Designing a minibinder against an Rrf2 family transcriptional regulator

A tyrosine on one of the target's helices stands out at this site, with side chains from two binder helices gathered around it. The target is an Rrf2 family transcriptional regulator from unclassified Bacteroidota, and the binder is a helical minibinder of 65 residues. All structures here, and the binding outcomes judged from them, are computed rather than measured.

Target sequence: MILLKTTEYAIRVLTFMARDETQLFSAKYLHGQLGIPYKYLTNLMTGLARNGYLISVQGRDGGFKISKKLSEITLATIIETTQGMDSFDGCVLGFYECSDSNPCAMHYVWQDNRDNFLSTIKNTTLDDLAGMNITKH

Starting binder: SSDDDDEDDEEIIAELKEEAEELAEQYSKDEILDYIKTELKFFGFDDREIDKILEKVEEVLDRRS

That tyrosine is target Y40. At the start, binder helix 1 runs past target K39, Y40, P37 and K5. Helix 2 meets Y40 too, along with target I2, L4 and T6 and a largely nonpolar patch around L44, G47, L48, T81 and T82.

Round 1. The variant carrying E19I, Y35T and F42V is set against the starting design, and its predicted binding is far inferior. In the starting binder, E19 on helix 1 hydrogen-bonds to the backbone of target K5. On helix 2, Y35 rests against target I2 and L4, and F42 covers the nonpolar patch. Isoleucine cannot make that side-chain hydrogen bond, and threonine and valine lack the reach of the rings. The variant cannot be placed reliably on the target, and the blame cannot be divided among its mutations.

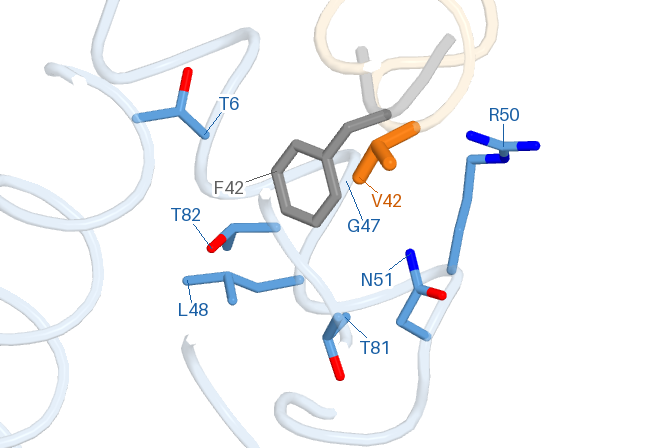
F42V, laid onto the earlier pose near target T6, G47, L48 and T82, with the old side chain gray, the new one orange and target residues blue. In every panel, a dashed line is a polar contact in that particular model; the text goes by what most predictions agree on, which may be fewer bonds.

Round 2. Variant E15D behaves in the prediction as a badly compromised binder. On helix 1, E15 forms a salt bridge with target K5 and lies against P37 and Y40. Aspartate keeps only the Y40 contact, and the salt bridge from binder D8 to target K39 also disappears. The charge is unchanged, so the likely problem is reach: aspartate is one methylene shorter.

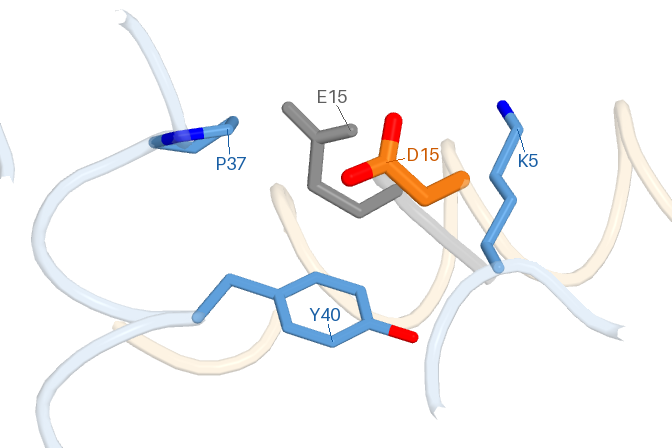
E15D beside target K5, P37 and Y40.

Round 3. For E11W, E18W and F42S together, the computed effect on binding is strongly unfavorable. On helix 1, E11 originally touches target K39 and E18 pairs with target K5. Tryptophans put uncharged bulk beside these lysines, while serine leaves little to cover the nonpolar patch. Any of these changes could matter, and no dependable pose emerges to distinguish them.

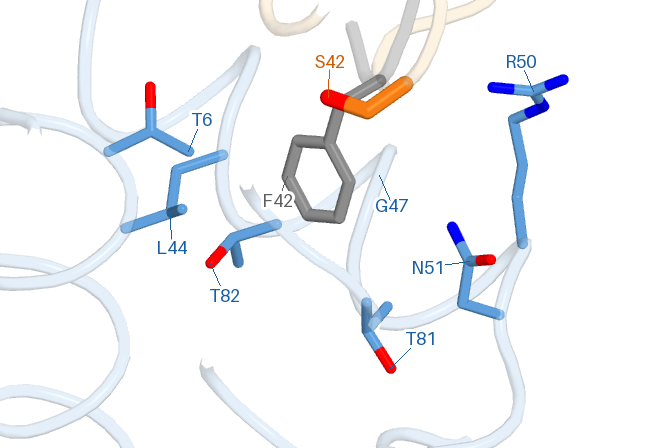
F42S, laid onto the earlier pose near target L44, G47, T81 and T82.

Round 4. If we introduce E19M alone, we see much looser predicted binding. Glutamate lies against target K5 and hydrogen-bonds to its backbone, whereas methionine only grazes L4 and K5. Binder T38 also loses its contact with target Q83. Methionine has comparable length, which suggests that this position needs a good hydrogen-bond acceptor at its tip.

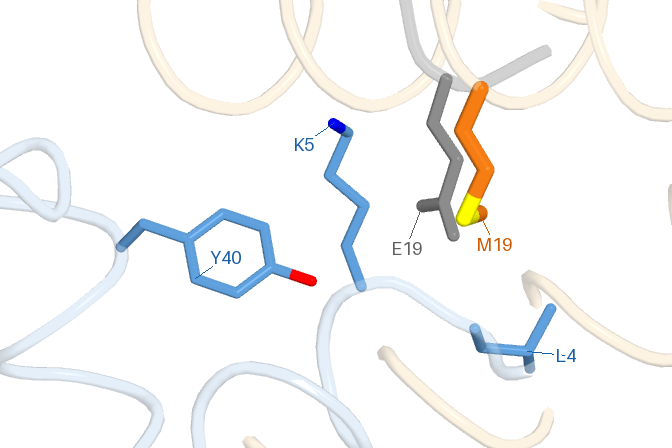
E19M beside target L4, K5 and Y40.

Round 5. With L23W, E39Y and F43V, the binder is expected to hold the target far more loosely. L23 on helix 1 normally meets target I2 and L4. On helix 2, E39 hydrogen-bonds to target T6 and Y40, and F43 nestles against Y40, N43 and L44. Large rings may crowd the first two positions while valine underfills the third, but the variant has no trustworthy pose to confirm this.

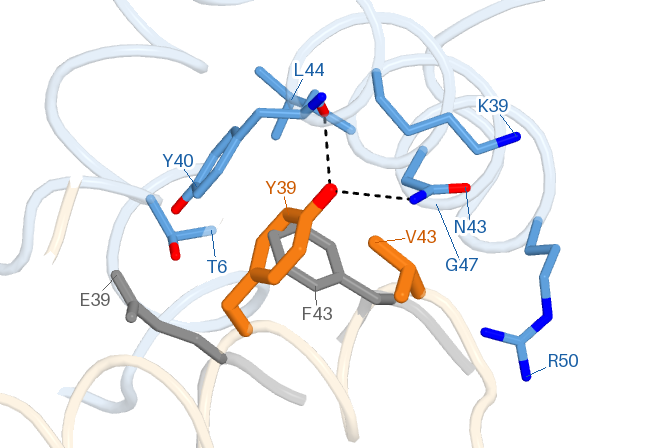
E39Y and F43V with target T6, Y40, N43 and L44.

Round 6. Due to I12V, E22N and Y35H, the modelled interaction is severely undermined. On helix 1, valine retains isoleucine's contact with target Y40, while N22 gives up a faint touch on target K5. Histidine at binder position 35 keeps target I2 but loses L4. The whole binder shifts, making some new contacts but losing the D8 salt bridge and the E11 contact with target K39. Reduced nonpolar surface may contribute, though no single mutation is isolated.

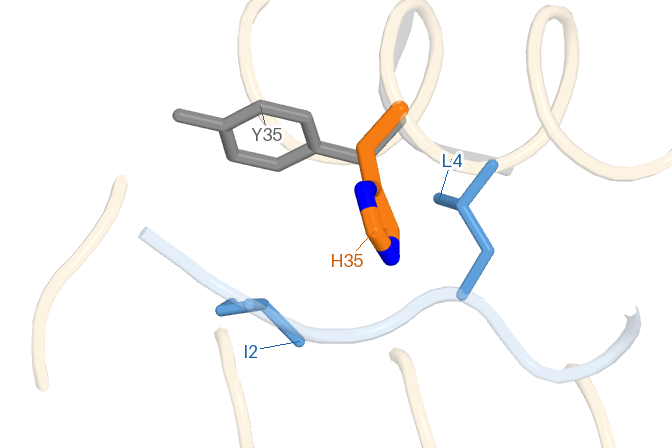
Y35H beside target I2 and L4, with the old binder laid onto the new pose.

Round 7. Set against the best design so far, the I53V variant is essentially indistinguishable in predicted binding. Position 53 lies on helix 3, and neither side chain makes a lasting contact with the target. Trimming one carbon away from the interface appears to be tolerated. The mutation is not kept, and we continue from the starting design.

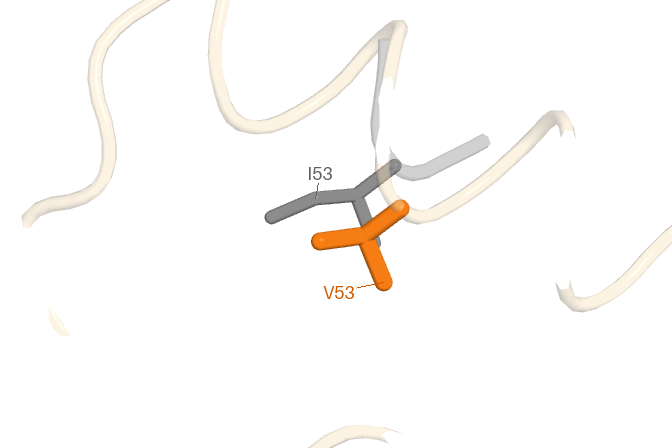
I53V, with no target residue close enough to be drawn.

Round 8. Variant L16N is modelled as a greatly compromised binder. L16 on helix 1 only brushes target Y40, yet with asparagine the binder finds no convincing placement. So slight a contact does not explain so large a loss. Perhaps leucine supports the binder's own fold, a job poorly suited to polar asparagine, which is also a weak helix former.

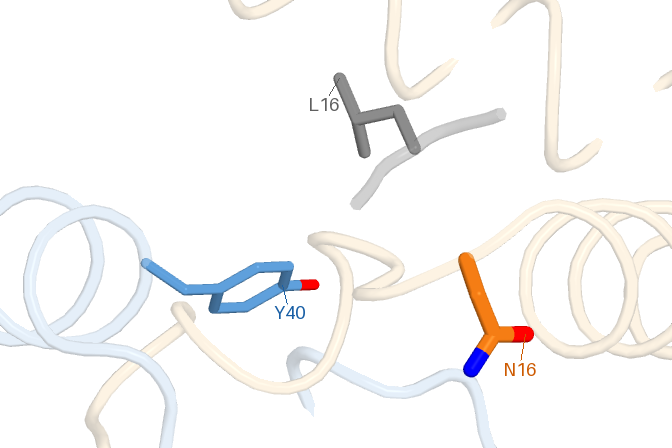
L16N, laid onto the earlier pose beside target Y40.

Round 9. The combination D8E, E39H and F42R has a highly unfavorable predicted effect on binding. It lengthens the helix 1 acid that pairs with target K39, replaces the glutamate bonded to target T6 and Y40, and brings a positive charge to the nonpolar patch. Burying arginine is usually costly, but with several mutations and no reliable pose, that remains one possible cause among others.

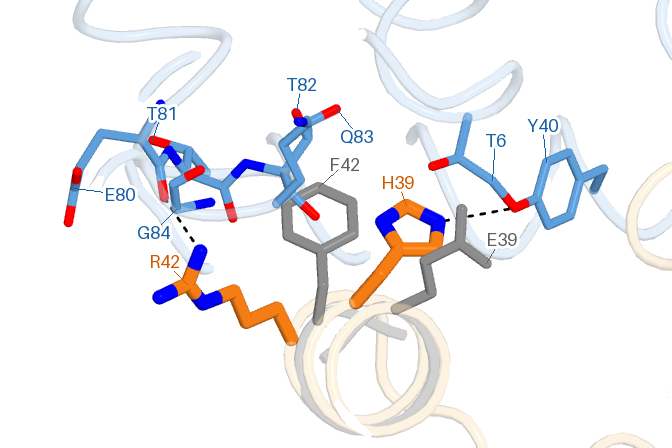
F42R and E39H with target T6, Y40, T81, T82 and Q83.

Round 10. If we introduce F42E by itself, computed binding becomes far looser. The phenylalanine ring contacts target T6, L44, G47, L48, T81 and T82, whereas the glutamate variant has no well-defined position on the target. A carboxylate would have to shed water to lie on this patch and would probably gain little in return. Here position 42 is isolated, and the result fits the earlier losses involving valine, serine and arginine.

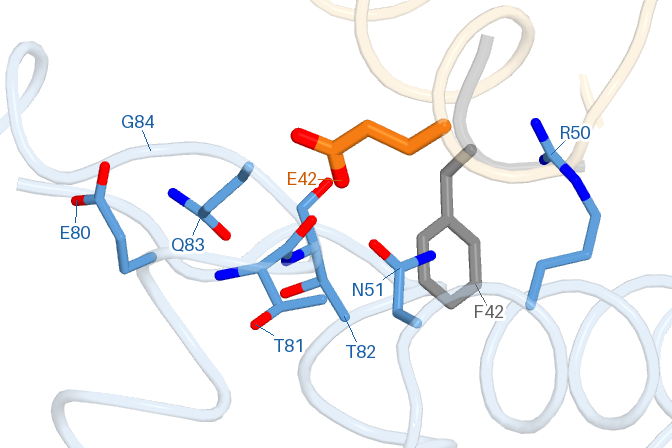
F42E, laid onto the earlier pose near target R50, N51, T81 and T82.

Round 11. With F43S, the binder is predicted to grip the target much more loosely. Serine still touches target Y40 and adds a hydrogen bond to T6, but it gives up the ring's contacts with N43 and L44. Contacts along helix 1 rearrange too, and binder E15 loses its salt bridge to target K5. A new hydrogen bond apparently cannot pay for the lost packing.

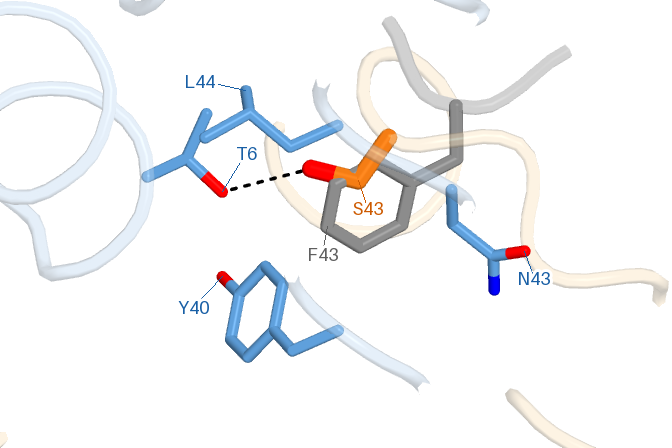
F43S among target T6, Y40, N43 and L44.

Round 12. Due to L23A, the computed interaction is greatly weakened. Leucine reaches from helix 1 to target I2 and L4, and cutting it back to a methyl group leaves the binder without a credible pose. These nonpolar residues near the target's N terminus seem to need a substantial partner, although leucine may also help hold the binder's helices together.

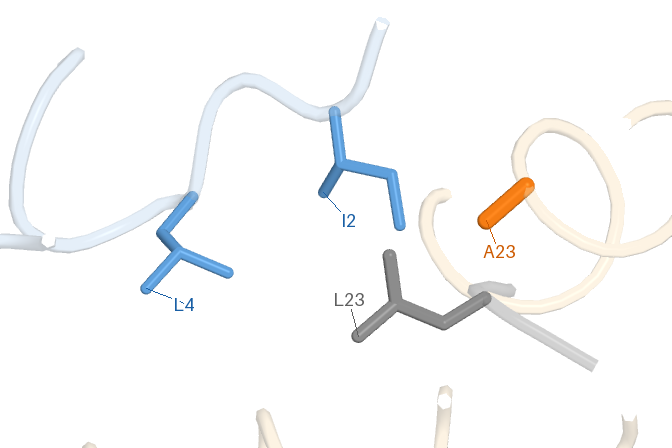
L23A beside target I2 and L4.

Round 13. The Y35M variant is compared with the best design so far, and its predicted binding is inferior. Tyrosine contacts target I2 and L4, while methionine keeps L4 and exchanges I2 for S87. The loss is clear but milder than the earlier ones. A flexible nonpolar chain may replace part of what the broad ring provides.

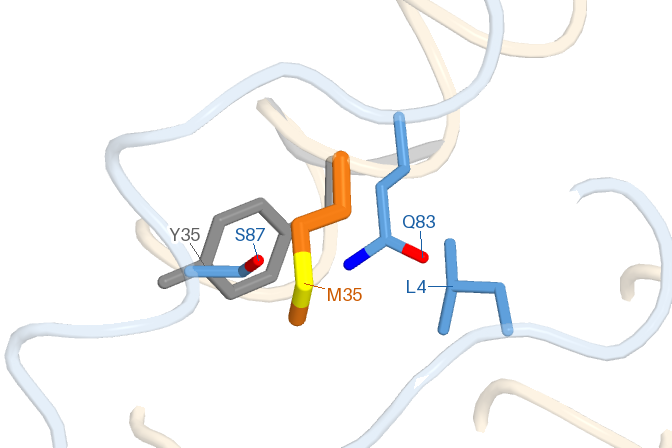
Y35M near target L4, Q83 and S87, with the old binder laid onto the new pose.

Round 14. The variant with E22L, Y35Q and E39D behaves as a much poorer binder in the prediction. Binder E22 scarcely reaches target K5, but Y35 covers target I2 and L4, and E39 bonds to target T6 and Y40. Glutamine offers less nonpolar surface than tyrosine, and aspartate may fall short of those hydrogen-bond partners. The pose is too uncertain to check either idea.

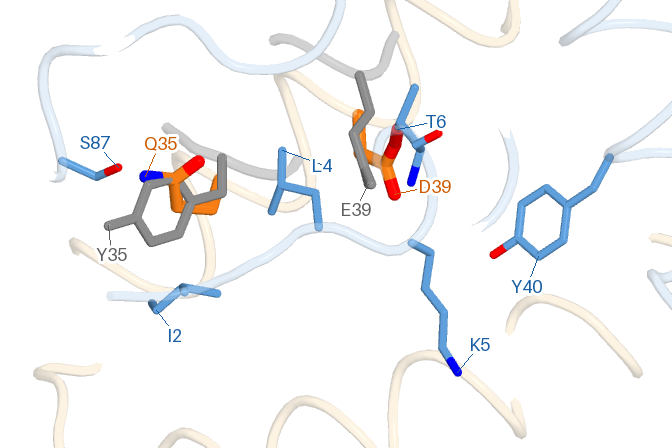
E39D and Y35Q with target I2, L4, T6 and Y40.

Round 15. For L16F, E39Q and F43M together, the predicted effect on binding is favorable. F16 rests against target Y40, which leucine only skimmed. Q39 keeps the hydrogen bonds to the side chain and backbone of target T6, drops the one to Y40 and adds one to the backbone of K5. Its amide can both donate and accept, which may suit this stretch of backbone. M43 retains target Y40 and N43 but not L44. Elsewhere, binder E11 gains a hydrogen bond to the backbone of target K39, as D8 loses its salt bridge. No mutation can take sole credit, and all three are carried forward in the best design so far.

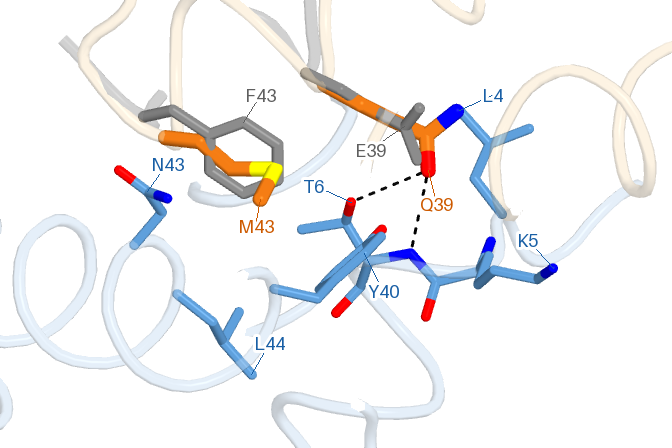
E39Q and F43M with target K5, T6, Y40, N43 and L44.

Round 16. If we add E11I to this new design, we see looser modelled binding. Isoleucine preserves the contact with target P37 but cannot make glutamate's hydrogen bond to the backbone of target K39. As at position 19, a nonpolar side chain seems a poor exchange for an acid that engages the target's backbone.

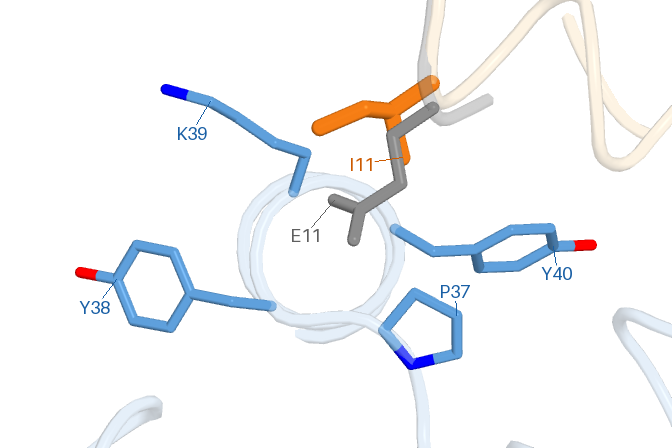
E11I beside target P37, Y38, K39 and Y40.

Round 17. With F42M, the binder is expected to hold the target more loosely than the best design so far. Methionine still reaches target L44, G47, L48 and T82, but the contact with T6 and the backbone hydrogen bond to R50 are gone. Staying nonpolar appears to preserve much of the fit, while the flat, rigid ring probably fills the patch better.

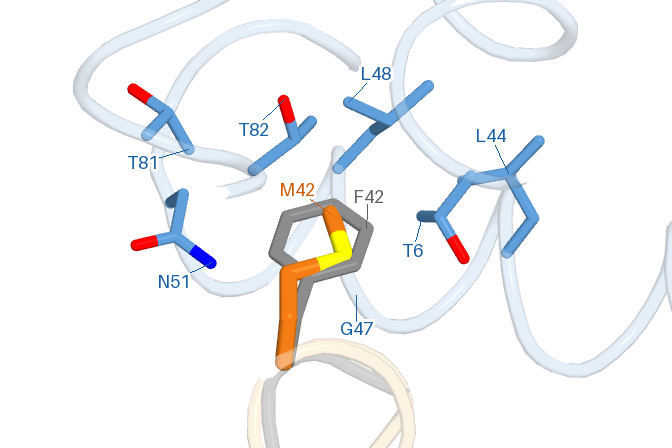
F42M among target T6, L44, G47, L48 and T82.

Round 18. Due to E15D, F16Y and E18D, all on helix 1, the predicted interaction is sharply undermined. In the best design so far, E15 forms a salt bridge with target K5, hydrogen-bonds to Y9 and touches P37 and Y40, whereas D15 merely lies against K5. D18 loses glutamate's salt bridge to the same lysine. Y16 stays on target Y40 and adds hydrogen bonds to it and to T6. Shortening the acids is a plausible cause, given round 2, and tyrosine's own effect remains unknown.

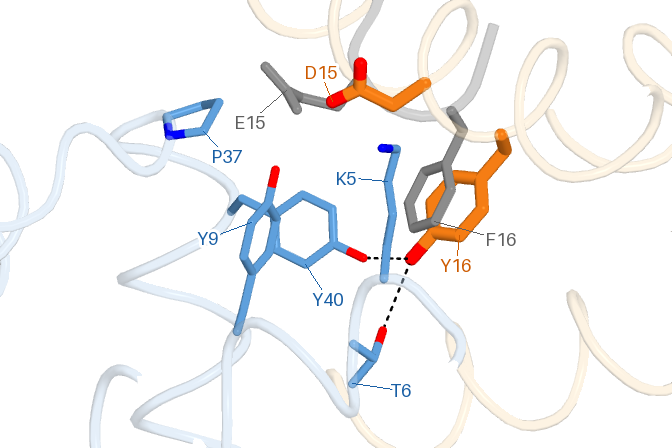
E15D and F16Y with target K5, T6, Y9, P37 and Y40.

Round 19. The I12M variant is set against the best design so far, and its computed binding is superior. Like isoleucine, methionine reaches from helix 1 to target K39 and Y40, so the contact changes lie elsewhere. Binder D9 gains a salt bridge to target K39, E15 settles against target Y9, and M43 reaches target L44. Meanwhile E11 loses its hold on target P37 and the K39 backbone, and E15 loses its salt bridge to K5. The longer, unbranched side chain may let the helices seat better, though this mixed exchange does not clearly explain the gain. I12M is kept.

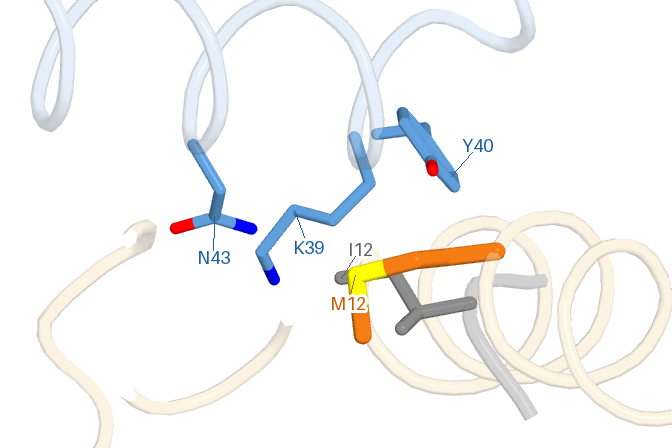
I12M beside target K39, Y40 and N43.

The best design overall comes from round 19 and carries I12M, L16F, E39Q and F43M. It is predicted to bind far better than the starting design, and its interface is modelled with confidence.

Final binder: SSDDDDEDDEEMIAEFKEEAEELAEQYSKDEILDYIKTQLKFMGFDDREIDKILEKVEEVLDRRS

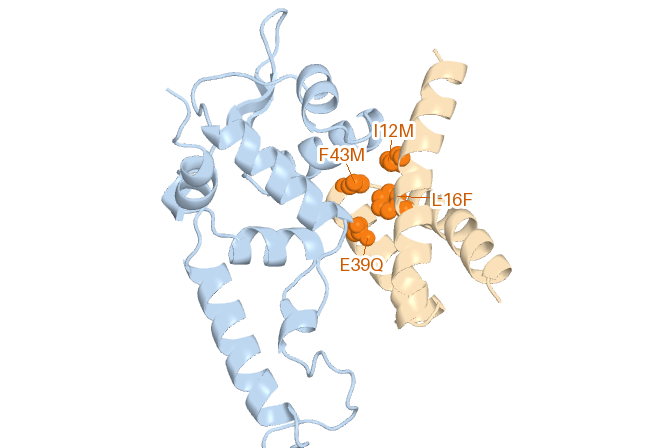
The final complex, with the target pale blue, the binder pale orange and the side chains that differ from the start shown as orange spheres.

What does this target want from a binder? The predictions favor large nonpolar side chains in three places. At the patch formed by target L44, G47, L48, T81 and T82, they prefer phenylalanine at binder position 42, even over methionine. Around target Y40 they favor binder M12 with F16 and M43, the last two having been introduced only as a set with Q39. Over target I2 and L4 they favor keeping binder L23 and Y35.

Among the polar positions, the predictions favor side chains long enough to reach their partners: binder E15 near target Y9, P37 and Y40, E19 at the backbone of target K5, and Q39 along target K5 and T6. Acids early in helix 1 suit target K39, although its polar partner moves among binder D8, E11 and D9 as the design changes.

The predictions argue against shortening E15, putting a charge at position 42, shrinking L23, or placing small polar residues at positions 16 and 43. They also disfavor nonpolar replacements for a glutamate that bonds to the target's backbone, and giving up broad packing for an added hydrogen bond.